# Mutating a nanobody against a PTS transporter component

The target is the PTS system N-acetylmuramic acid-specific EIIBC component from Enterobacteriaceae, possibly just one domain of it.

Target sequence: MDKTAALASDILRGIGGEQNILRLENCMTRVRVEVQDDSQLDIPRLKALPGVSGYVKQGEQHQLIVGPGKAAQVVDAMRVQIAAGGVKPDDAMARTKIRGESEV

Starting nanobody, numbered sequentially rather than by an antibody scheme: QVQLVESGGGLVQAGGSLRLSCTASGRTSSIYSMAWFRQAPGKEREFLATVFWSDDSTYYMDSVKGRFTISRDKGKNTVYLQMDSLKPEDTAVYYCTALALDDGLRHYWGQGTQVTVSS

Computed backbone of the complex, before any changes:
């Protein structure tokens, strides 16, 4: 996984996953996200990520400073990872039933 | 709540072409992107391509890049997958998905359409 894809994955995890996202965008230097539940953000972990130089909250928007030219690449990778990460409900139900048979 | 219906699957010879369609209905105003997946018998479901509503940008997995083209008809809430230079390994059930804002981003799935590529 290249460094941009790895950073995108780590940010997604640190903001509580796609189900916590209300809006995702960027400016030249910052990844900008609005979320449902601020308590799901792991801000210390996000600030420690390689490639993140800062964190700012402006109003309801959480912003990760990643530098010029990088923010769009990271958000594009995040959008693709969200689109690719879907789990079909019927498959999830089938796997749950199989695992449920083995649970005691 | 978004409902998706795929169509256009069928039997085609290797080297041939096929065009799949997927029409969204329901709460379609909240769609963020639509995408295609496929699942061959006995294999994990595979993401293929997506198109984003905000800027019409597209992304393709390397396995289909250059052979498959995703496109959309914004007025009809429909996406297409044009599949060219088909190979027997493209045989699978093809699924349309939508990513929509519904208390966070949620995935919706169609029932799938069978594509069979004979050698």
């Amino acid at each position: 996984m290249d460094k941009t894809a790895a950073l995108a994955s780590d940010i997604l995890r640190g903001i509580g996953g796609e189900q916590n996202i209300l809006r995702l965008e960027n400016c030249m230097t910052r990844v900008r996200v609005e979320v449902q539940d601020d308590s799901q953000l792991d801000i210390p972990r996000l600030k420690a990520l390689p490639g993140v130089s800062g964190y700012v909250k402006q109003g309801e928007q959480h912003q990760l400073i990643v530098g010029p030219g990088k923010a769009a690449q990271v958000v594009d990778a995040m959008r693709v990872q969200i689109a690719a990460g879907g789990v079909k409900p019927d498959d999830a139900m089938a796997r749950t039933k199989i695992r449920g048979e083995s649970e005691v | 709540q978004v409902q998706l219906v795929e169509s256009g699957g069928g039997l085609v010879q290797a080297g041939g072409s096929l065009r799949l369609s997927c029409t969204a209905s329901g709460r379609t105003s909240s769609i963020y992107s639509m995408a295609w997946f496929r699942q061959a018998p006995g294999k994990e479901r595979e993401f293929l391509a997506t198109v984003f509503w905000s800027d019409d940008s597209t992304y393709y997995m390397d396995s289909v890049k250059g052979r498959f083209t995703i496109s959309r008809d914004k007025g009809k809430n429909t996406v297409y997958l044009q599949m060219d230079s088909l190979k027997p390994e493209d045989t699978a059930v093809y699924y349309c998905t939508a990513l929509a804002l519904d208390d966070g981003l949620r995935h919706y799935w169609g029932q799938g359409t069978q594509v069979t590529v004979s050698s």

Every structure and binding effect described here is a computational prediction, not a measurement.

## 1. Tyr59 to Arg and Leu105 to Phe

Does mutating the nanobody's Tyr59 to Arg and Leu105 to Phe make a weaker or stronger partner than the starting design, our first template?

Result: Much weaker, the prediction says. In the template, Tyr59 in CDR2 rests on target Val80. Leu105 in CDR3 nestles against target Ile21 and Ile82 and shares a backbone hydrogen bond with target Glu18. The candidate finds no reliable binding position, and either mutation could be responsible.

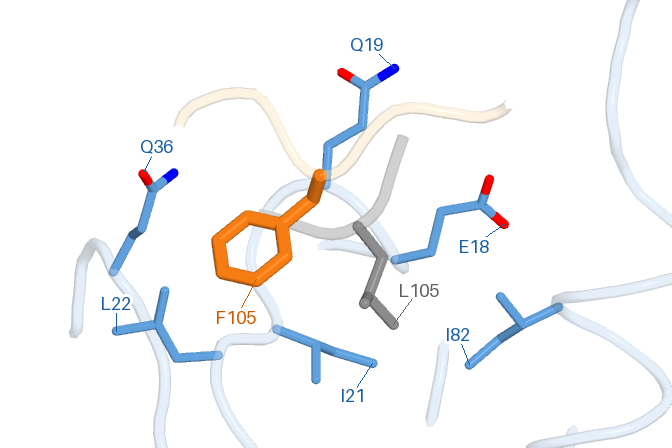
Leu105 to Phe overlaid on the template's pose, with the old side chain gray, the new one orange and target residues, including Glu18, Ile21 and Ile82, blue. These views use one predicted model apiece and draw its polar contacts as dashes; the text goes by what most predictions agree on, which may be fewer bonds.

## 2. Phe52 to Tyr and Asp55 to Glu

Is binding preserved with Phe52 to Tyr and Asp55 to Glu, both in CDR2?

Result: No, predicted binding drops sharply. Phe52 lies against target Arg79 and Val80, and Asp55 forms a salt bridge with that arginine. The candidate cannot be placed with confidence, so this patch may have little room for an added hydroxyl or a longer acid.

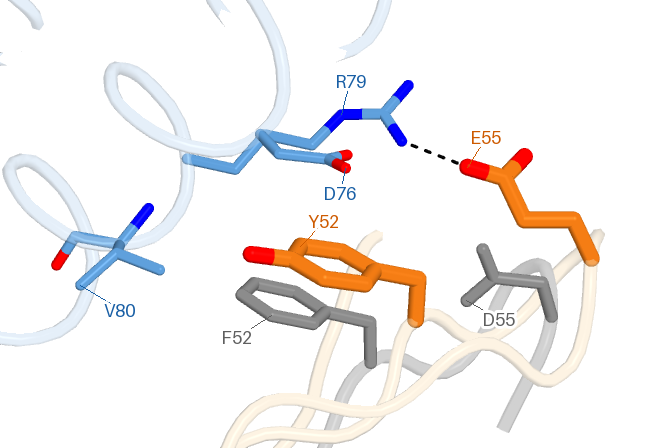
Phe52 to Tyr and Asp55 to Glu near target Asp76, Arg79 and Val80.

## 3. Ser57 to Phe and Gly104 to Asp

Imagine changing Ser57 to Phe and Gly104 to Asp. How would affinity compare?

Result: Predicted affinity is lower. In CDR2, Phe57 trades serine's hydrogen bond to target Arg79 for contact with target Asp76 and Val80. In CDR3, Gly104 grazes the target, while Asp104 makes no lasting contact. Neighboring Leu105 loses its bond to target Glu18 and its packing on Ile82, and Phe52 leaves target Val80. Both loops are disturbed.

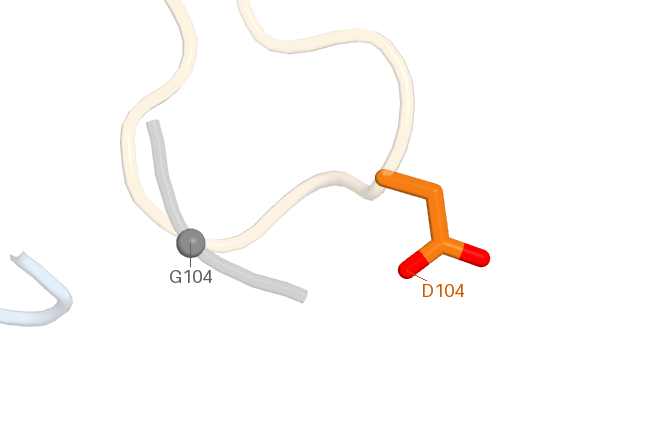
Gly104 to Asp, with the template overlaid on the new pose and no target residue near enough to draw.

## 4. Leu99 to Ala

How does Leu99 to Ala, in CDR3, compare with the template?

Result: It falls short in predicted affinity. Leucine sits against target Ile82, which alanine hardly reaches. The nanobody's His107 gains packing on target Glu18, but Leu105 loses its backbone bond to that residue. Position 99 seems to need enough hydrophobic bulk to meet Ile82.

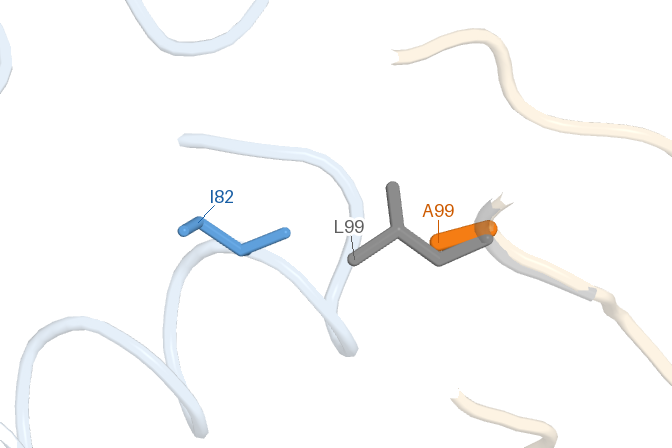
Leu99 to Ala beside target Ile82, with the template overlaid on the new pose.

## 5. Ser33 to Phe

Could Ser33 to Phe, in CDR1, cost the nanobody some grip?

Result: Yes, the modelled grip loosens greatly. Serine only brushes target Ala83, and with phenylalanine no dependable complex emerges. A light contact need not mean spare room, and the ring probably crowds the target's helix.

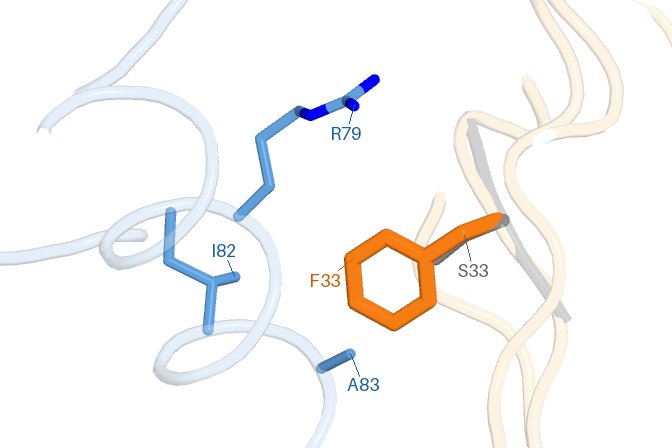
Ser33 to Phe overlaid on the template's pose, near target Arg79, Ile82 and Ala83.

## 6. Gly104 to Thr

Is Gly104 to Thr worth synthesizing for tighter binding?

Result: No, it is expected to bind far worse. Gly104 skims target Glu18, Gln19, Ile21, Leu22 and Gln36, and threonine leaves no convincing pose. Glycine takes almost no space and allows unusual backbone angles, either of which may matter here.

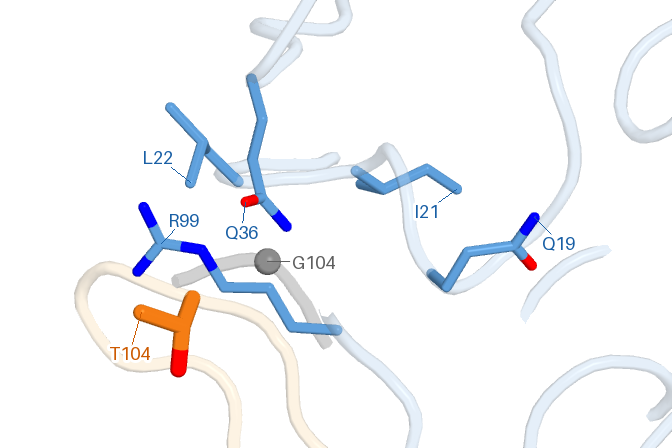
Gly104 to Thr near target Gln19, Ile21, Leu22 and Gln36.

## 7. Ser57 to Val and Leu105 to Val

Do Ser57 to Val and Leu105 to Val make a weaker or stronger partner?

Result: Far weaker, by prediction, with no settled binding position. Val57 lacks the hydroxyl that bonds to target Arg79, and Val105 has less reach toward target Ile21 and Ile82. Either loss is a plausible cause.

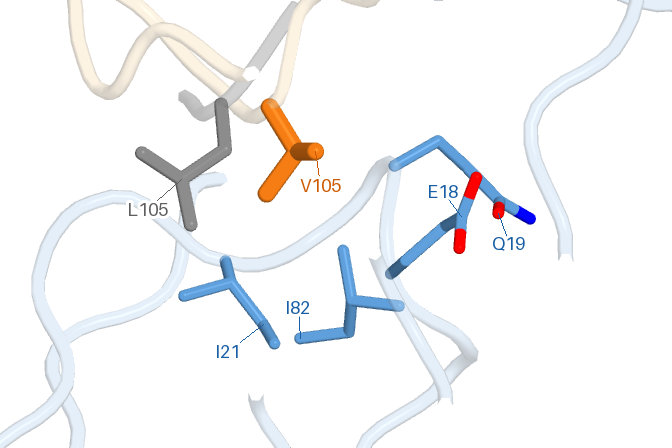
Leu105 to Val beside target Glu18, Gln19, Ile21 and Ile82.

## 8. Leu105 to Trp and Arg106 to His

Is binding preserved with Leu105 to Trp and Arg106 to His?

Result: No, computed binding is reduced. Trp105 still meets target Ile21 and Ile82, and it both touches Glu18 and bonds to its backbone. Leu99 also gains contact with target Ala83. However, His106 gives up arginine's packing on target Gln19. The shorter side chain there may outweigh the gains, or the bulky tryptophan may carry its own cost.

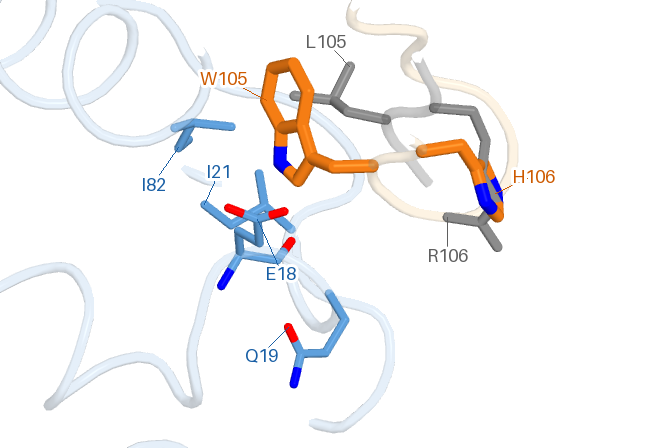
Leu105 to Trp and Arg106 to His near target Glu18, Gln19, Ile21 and Ile82.

## 9. Asp103 to Gly

Suppose the only change is Asp103 to Gly, in CDR3. How would affinity compare?

Result: Predicted affinity is higher. Aspartate makes only glancing contact with target Gln19 and Gln36, whereas Gly103 hydrogen-bonds to Gln36 through its backbone. Removing the side chain probably lets the loop bend closer. This candidate becomes the template.

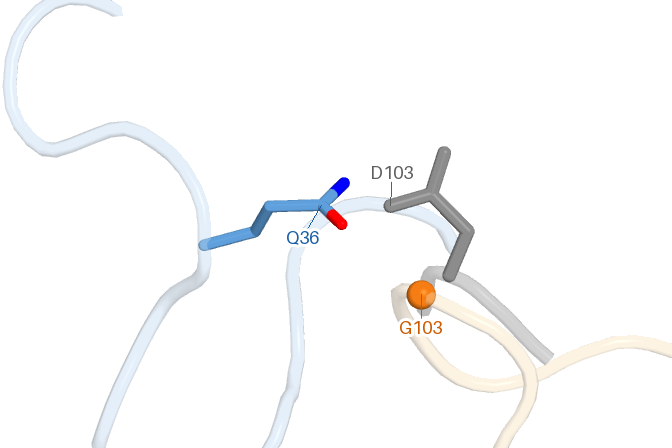
Asp103 to Gly beside target Gln36.

## 10. Gly104 to Tyr

How does Gly104 to Tyr compare with the new template?

Result: Its predicted affinity falls far short. Tyr104 leans on target Gln19, but Leu105 loses both its backbone bond and its packing with target Glu18. In CDR2, a hydrogen bond that this template makes from Ser54 to target Arg79 also disappears. As with aspartate and threonine, a side chain here seems to upset the loop's fit.

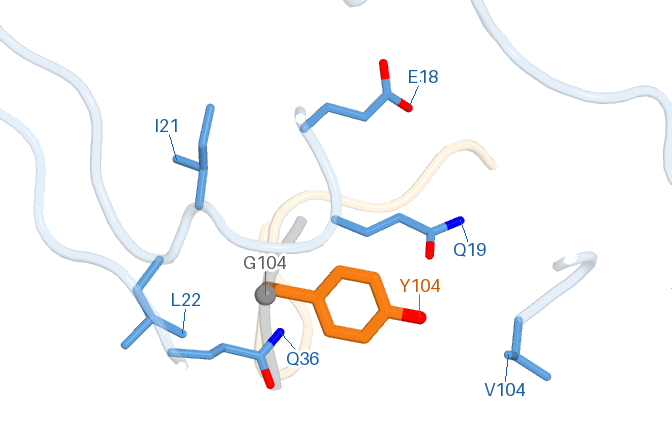
Gly104 to Tyr near target Glu18, Gln19, Ile21, Leu22 and Gln36.

## 11. Leu99 to Tyr

Could Leu99 to Tyr cost the nanobody some grip?

Result: Yes, a great deal in the model, which finds no trustworthy pose. Tyrosine is probably too large for leucine's place against target Ile82. Together with the alanine result, this suggests a limited size range.

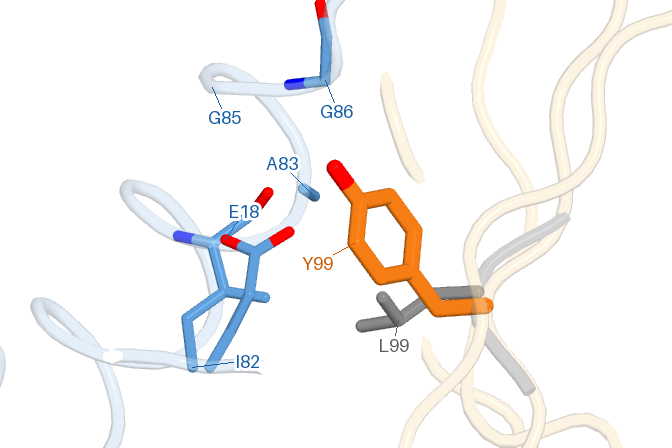
Leu99 to Tyr overlaid on the template's pose, near target Glu18, Ile82, Ala83, Gly85 and Gly86.

## 12. Tyr59 to Leu and Gly104 to His

Is a candidate with Tyr59 to Leu and Gly104 to His worth making?

Result: No, predicted binding is much worse, and its placement is uncertain. It removes the ring resting on target Val80 and adds bulk at the nanobody's position 104. Earlier single mutations make His104 a likely culprit, leaving the effect of Leu59 unknown.

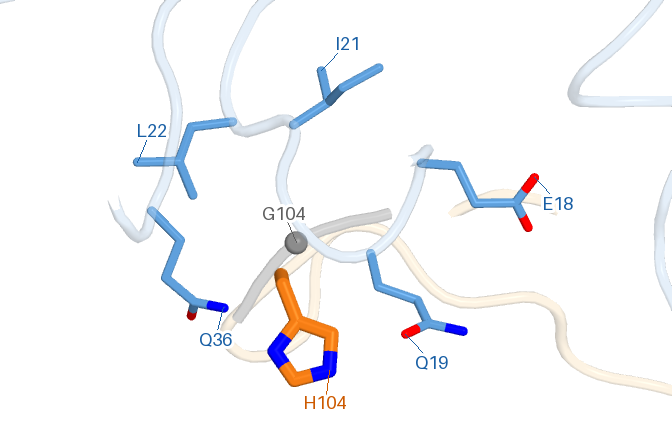
Gly104 to His overlaid on the template's pose, near target Glu18, Gln19, Ile21, Leu22 and Gln36.

## 13. Phe52 to Gly and Leu101 to Tyr

Do Phe52 to Gly and Leu101 to Tyr make a weaker or stronger partner?

Result: Much weaker, the model suggests. In CDR3, Tyr101 keeps leucine's contact with target Leu22, bonds to its backbone and reaches target Ile21. Framework Phe47 picks up target Val80. But Gly52 leaves Val80 and scarcely meets target Arg79, which also loses its bond from the nanobody's Ser54. The missing ring probably costs more than these gains repay.

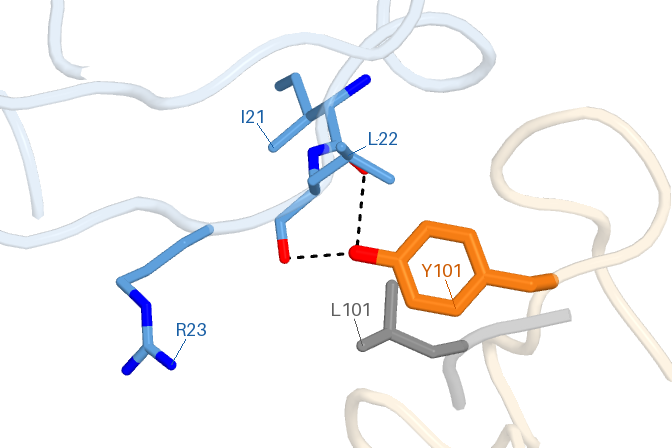
Leu101 to Tyr beside target Ile21, Leu22 and Arg23.

## 14. Ser33 to Leu and Leu105 to Phe

Is binding preserved with Ser33 to Leu and Leu105 to Phe?

Result: No, predicted binding is greatly reduced. Leu33 presses on target Arg79 and Ala83, and Tyr32 also meets Arg79. Meanwhile, the nanobody's Ser54 and Asp55 lose their bonds to Arg79, and its Thr50 leaves Ala83. Phe105 adds contact with target Leu24, but the backbone bonds this template makes from position 105 to target Glu18 and Ile21 are gone. New packing seems a poor trade for these polar links.

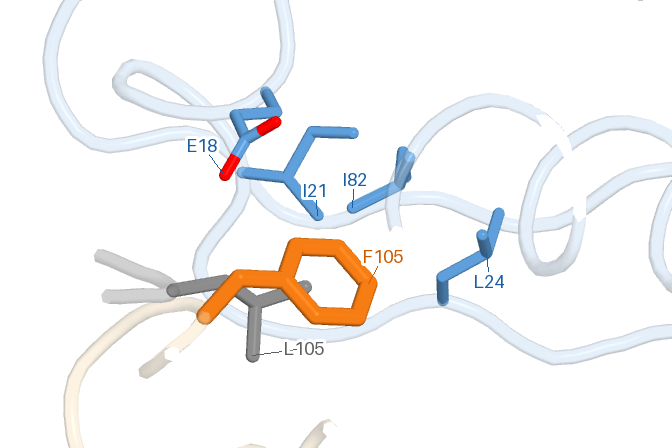
Leu105 to Phe among target Glu18, Ile21, Leu24 and Ile82.

## 15. Ser33 to Ala and Asp102 to Glu

Imagine the template with Ser33 to Ala and Asp102 to Glu. How would affinity compare?

Result: Computed affinity is lower. Ala33 loses serine's faint touch on target Ala83, and neither acid at CDR3 position 102 holds a contact. The nanobody's Tyr32 gains packing on target Arg79 while Ser54 loses its bond to it. These small shifts do not clearly explain the decline.

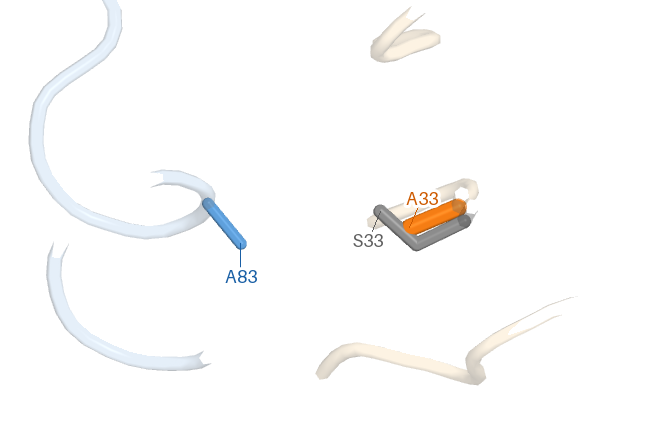
Ser33 to Ala beside target Ala83.

## 16. Tyr32 to Phe and Leu99 to Val

How does a candidate with Tyr32 to Phe and Leu99 to Val compare with the template?

Result: It outperforms the template in predicted affinity. In CDR1, Tyr32 hydrogen-bonds to the backbone of target Leu22, while Phe32 instead lies against target Arg79 and Ile82. Val99 keeps leucine's contact with Ile82. Framework Arg45 and Trp109 lose packing on target Lys88 and Gly86, respectively. The ring and the more compact valine may fit better together around Ile82, but neither is tested alone. Both are carried forward.

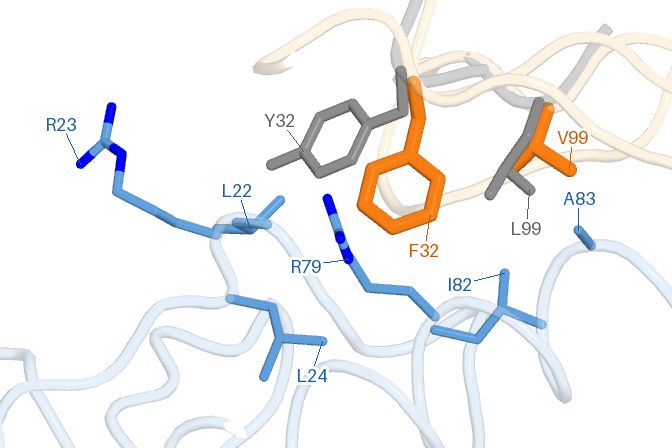
Tyr32 to Phe and Leu99 to Val near target Leu22, Arg79, Ile82 and Ala83.

## What the predictions favor

The best design combines Tyr32 to Phe, Leu99 to Val and Asp103 to Gly. It has a confidently modelled interface and is predicted to bind far better than the starting nanobody.

Final sequence: QVQLVESGGGLVQAGGSLRLSCTASGRTSSIFSMAWFRQAPGKEREFLATVFWSDDSTYYMDSVKGRFTISRDKGKNTVYLQMDSLKPEDTAVYYCTAVALDGGLRHYWGQGTQVTVSS

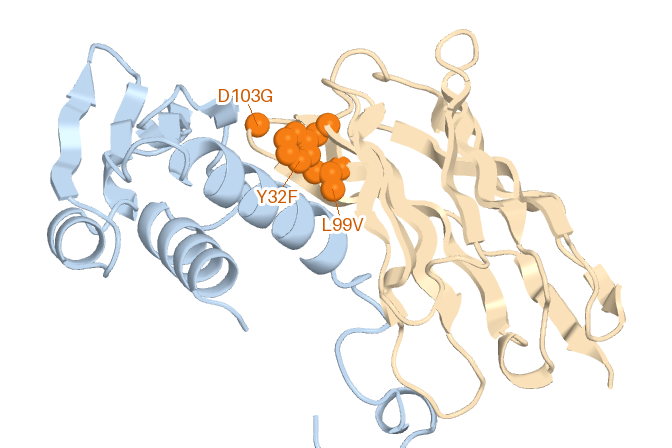
The final complex, with the target pale blue, the nanobody pale orange and side chains that differ from the start as orange spheres.

Along the target's helix, the predictions favor close hydrophobic packing. Target Ile82 takes the nanobody's Phe32, a medium aliphatic residue at 99 and Leu105. Aromatic Phe52 and Tyr59 cover target Val80, while framework Phe37 and Phe47 meet Ala84. Target Arg79 suits short polar partners, supplied by Ser54, Asp55 and Ser57.

CDR3 appears to depend on backbone fit. Gly103 bonds to target Gln36, Gly104 stays small, and Leu105 pairs with the backbone of target Glu18 and Ile21. Around them, Leu101 covers target Leu22, the long Arg106 meets target Gln19, and His107 bonds to target Glu18 and Ile82. Framework Trp109 rests on target Val87 and Lys88.

The predictions argue against side chains at nanobody position 104, bulk at 33, and very small or aromatic residues at 99. Replacing residues 52, 55, 57, 59 or 105 also looks risky, though each changes only alongside another mutation. Above all, avoid adding packing at the expense of the bonds to target Arg79 and Glu18.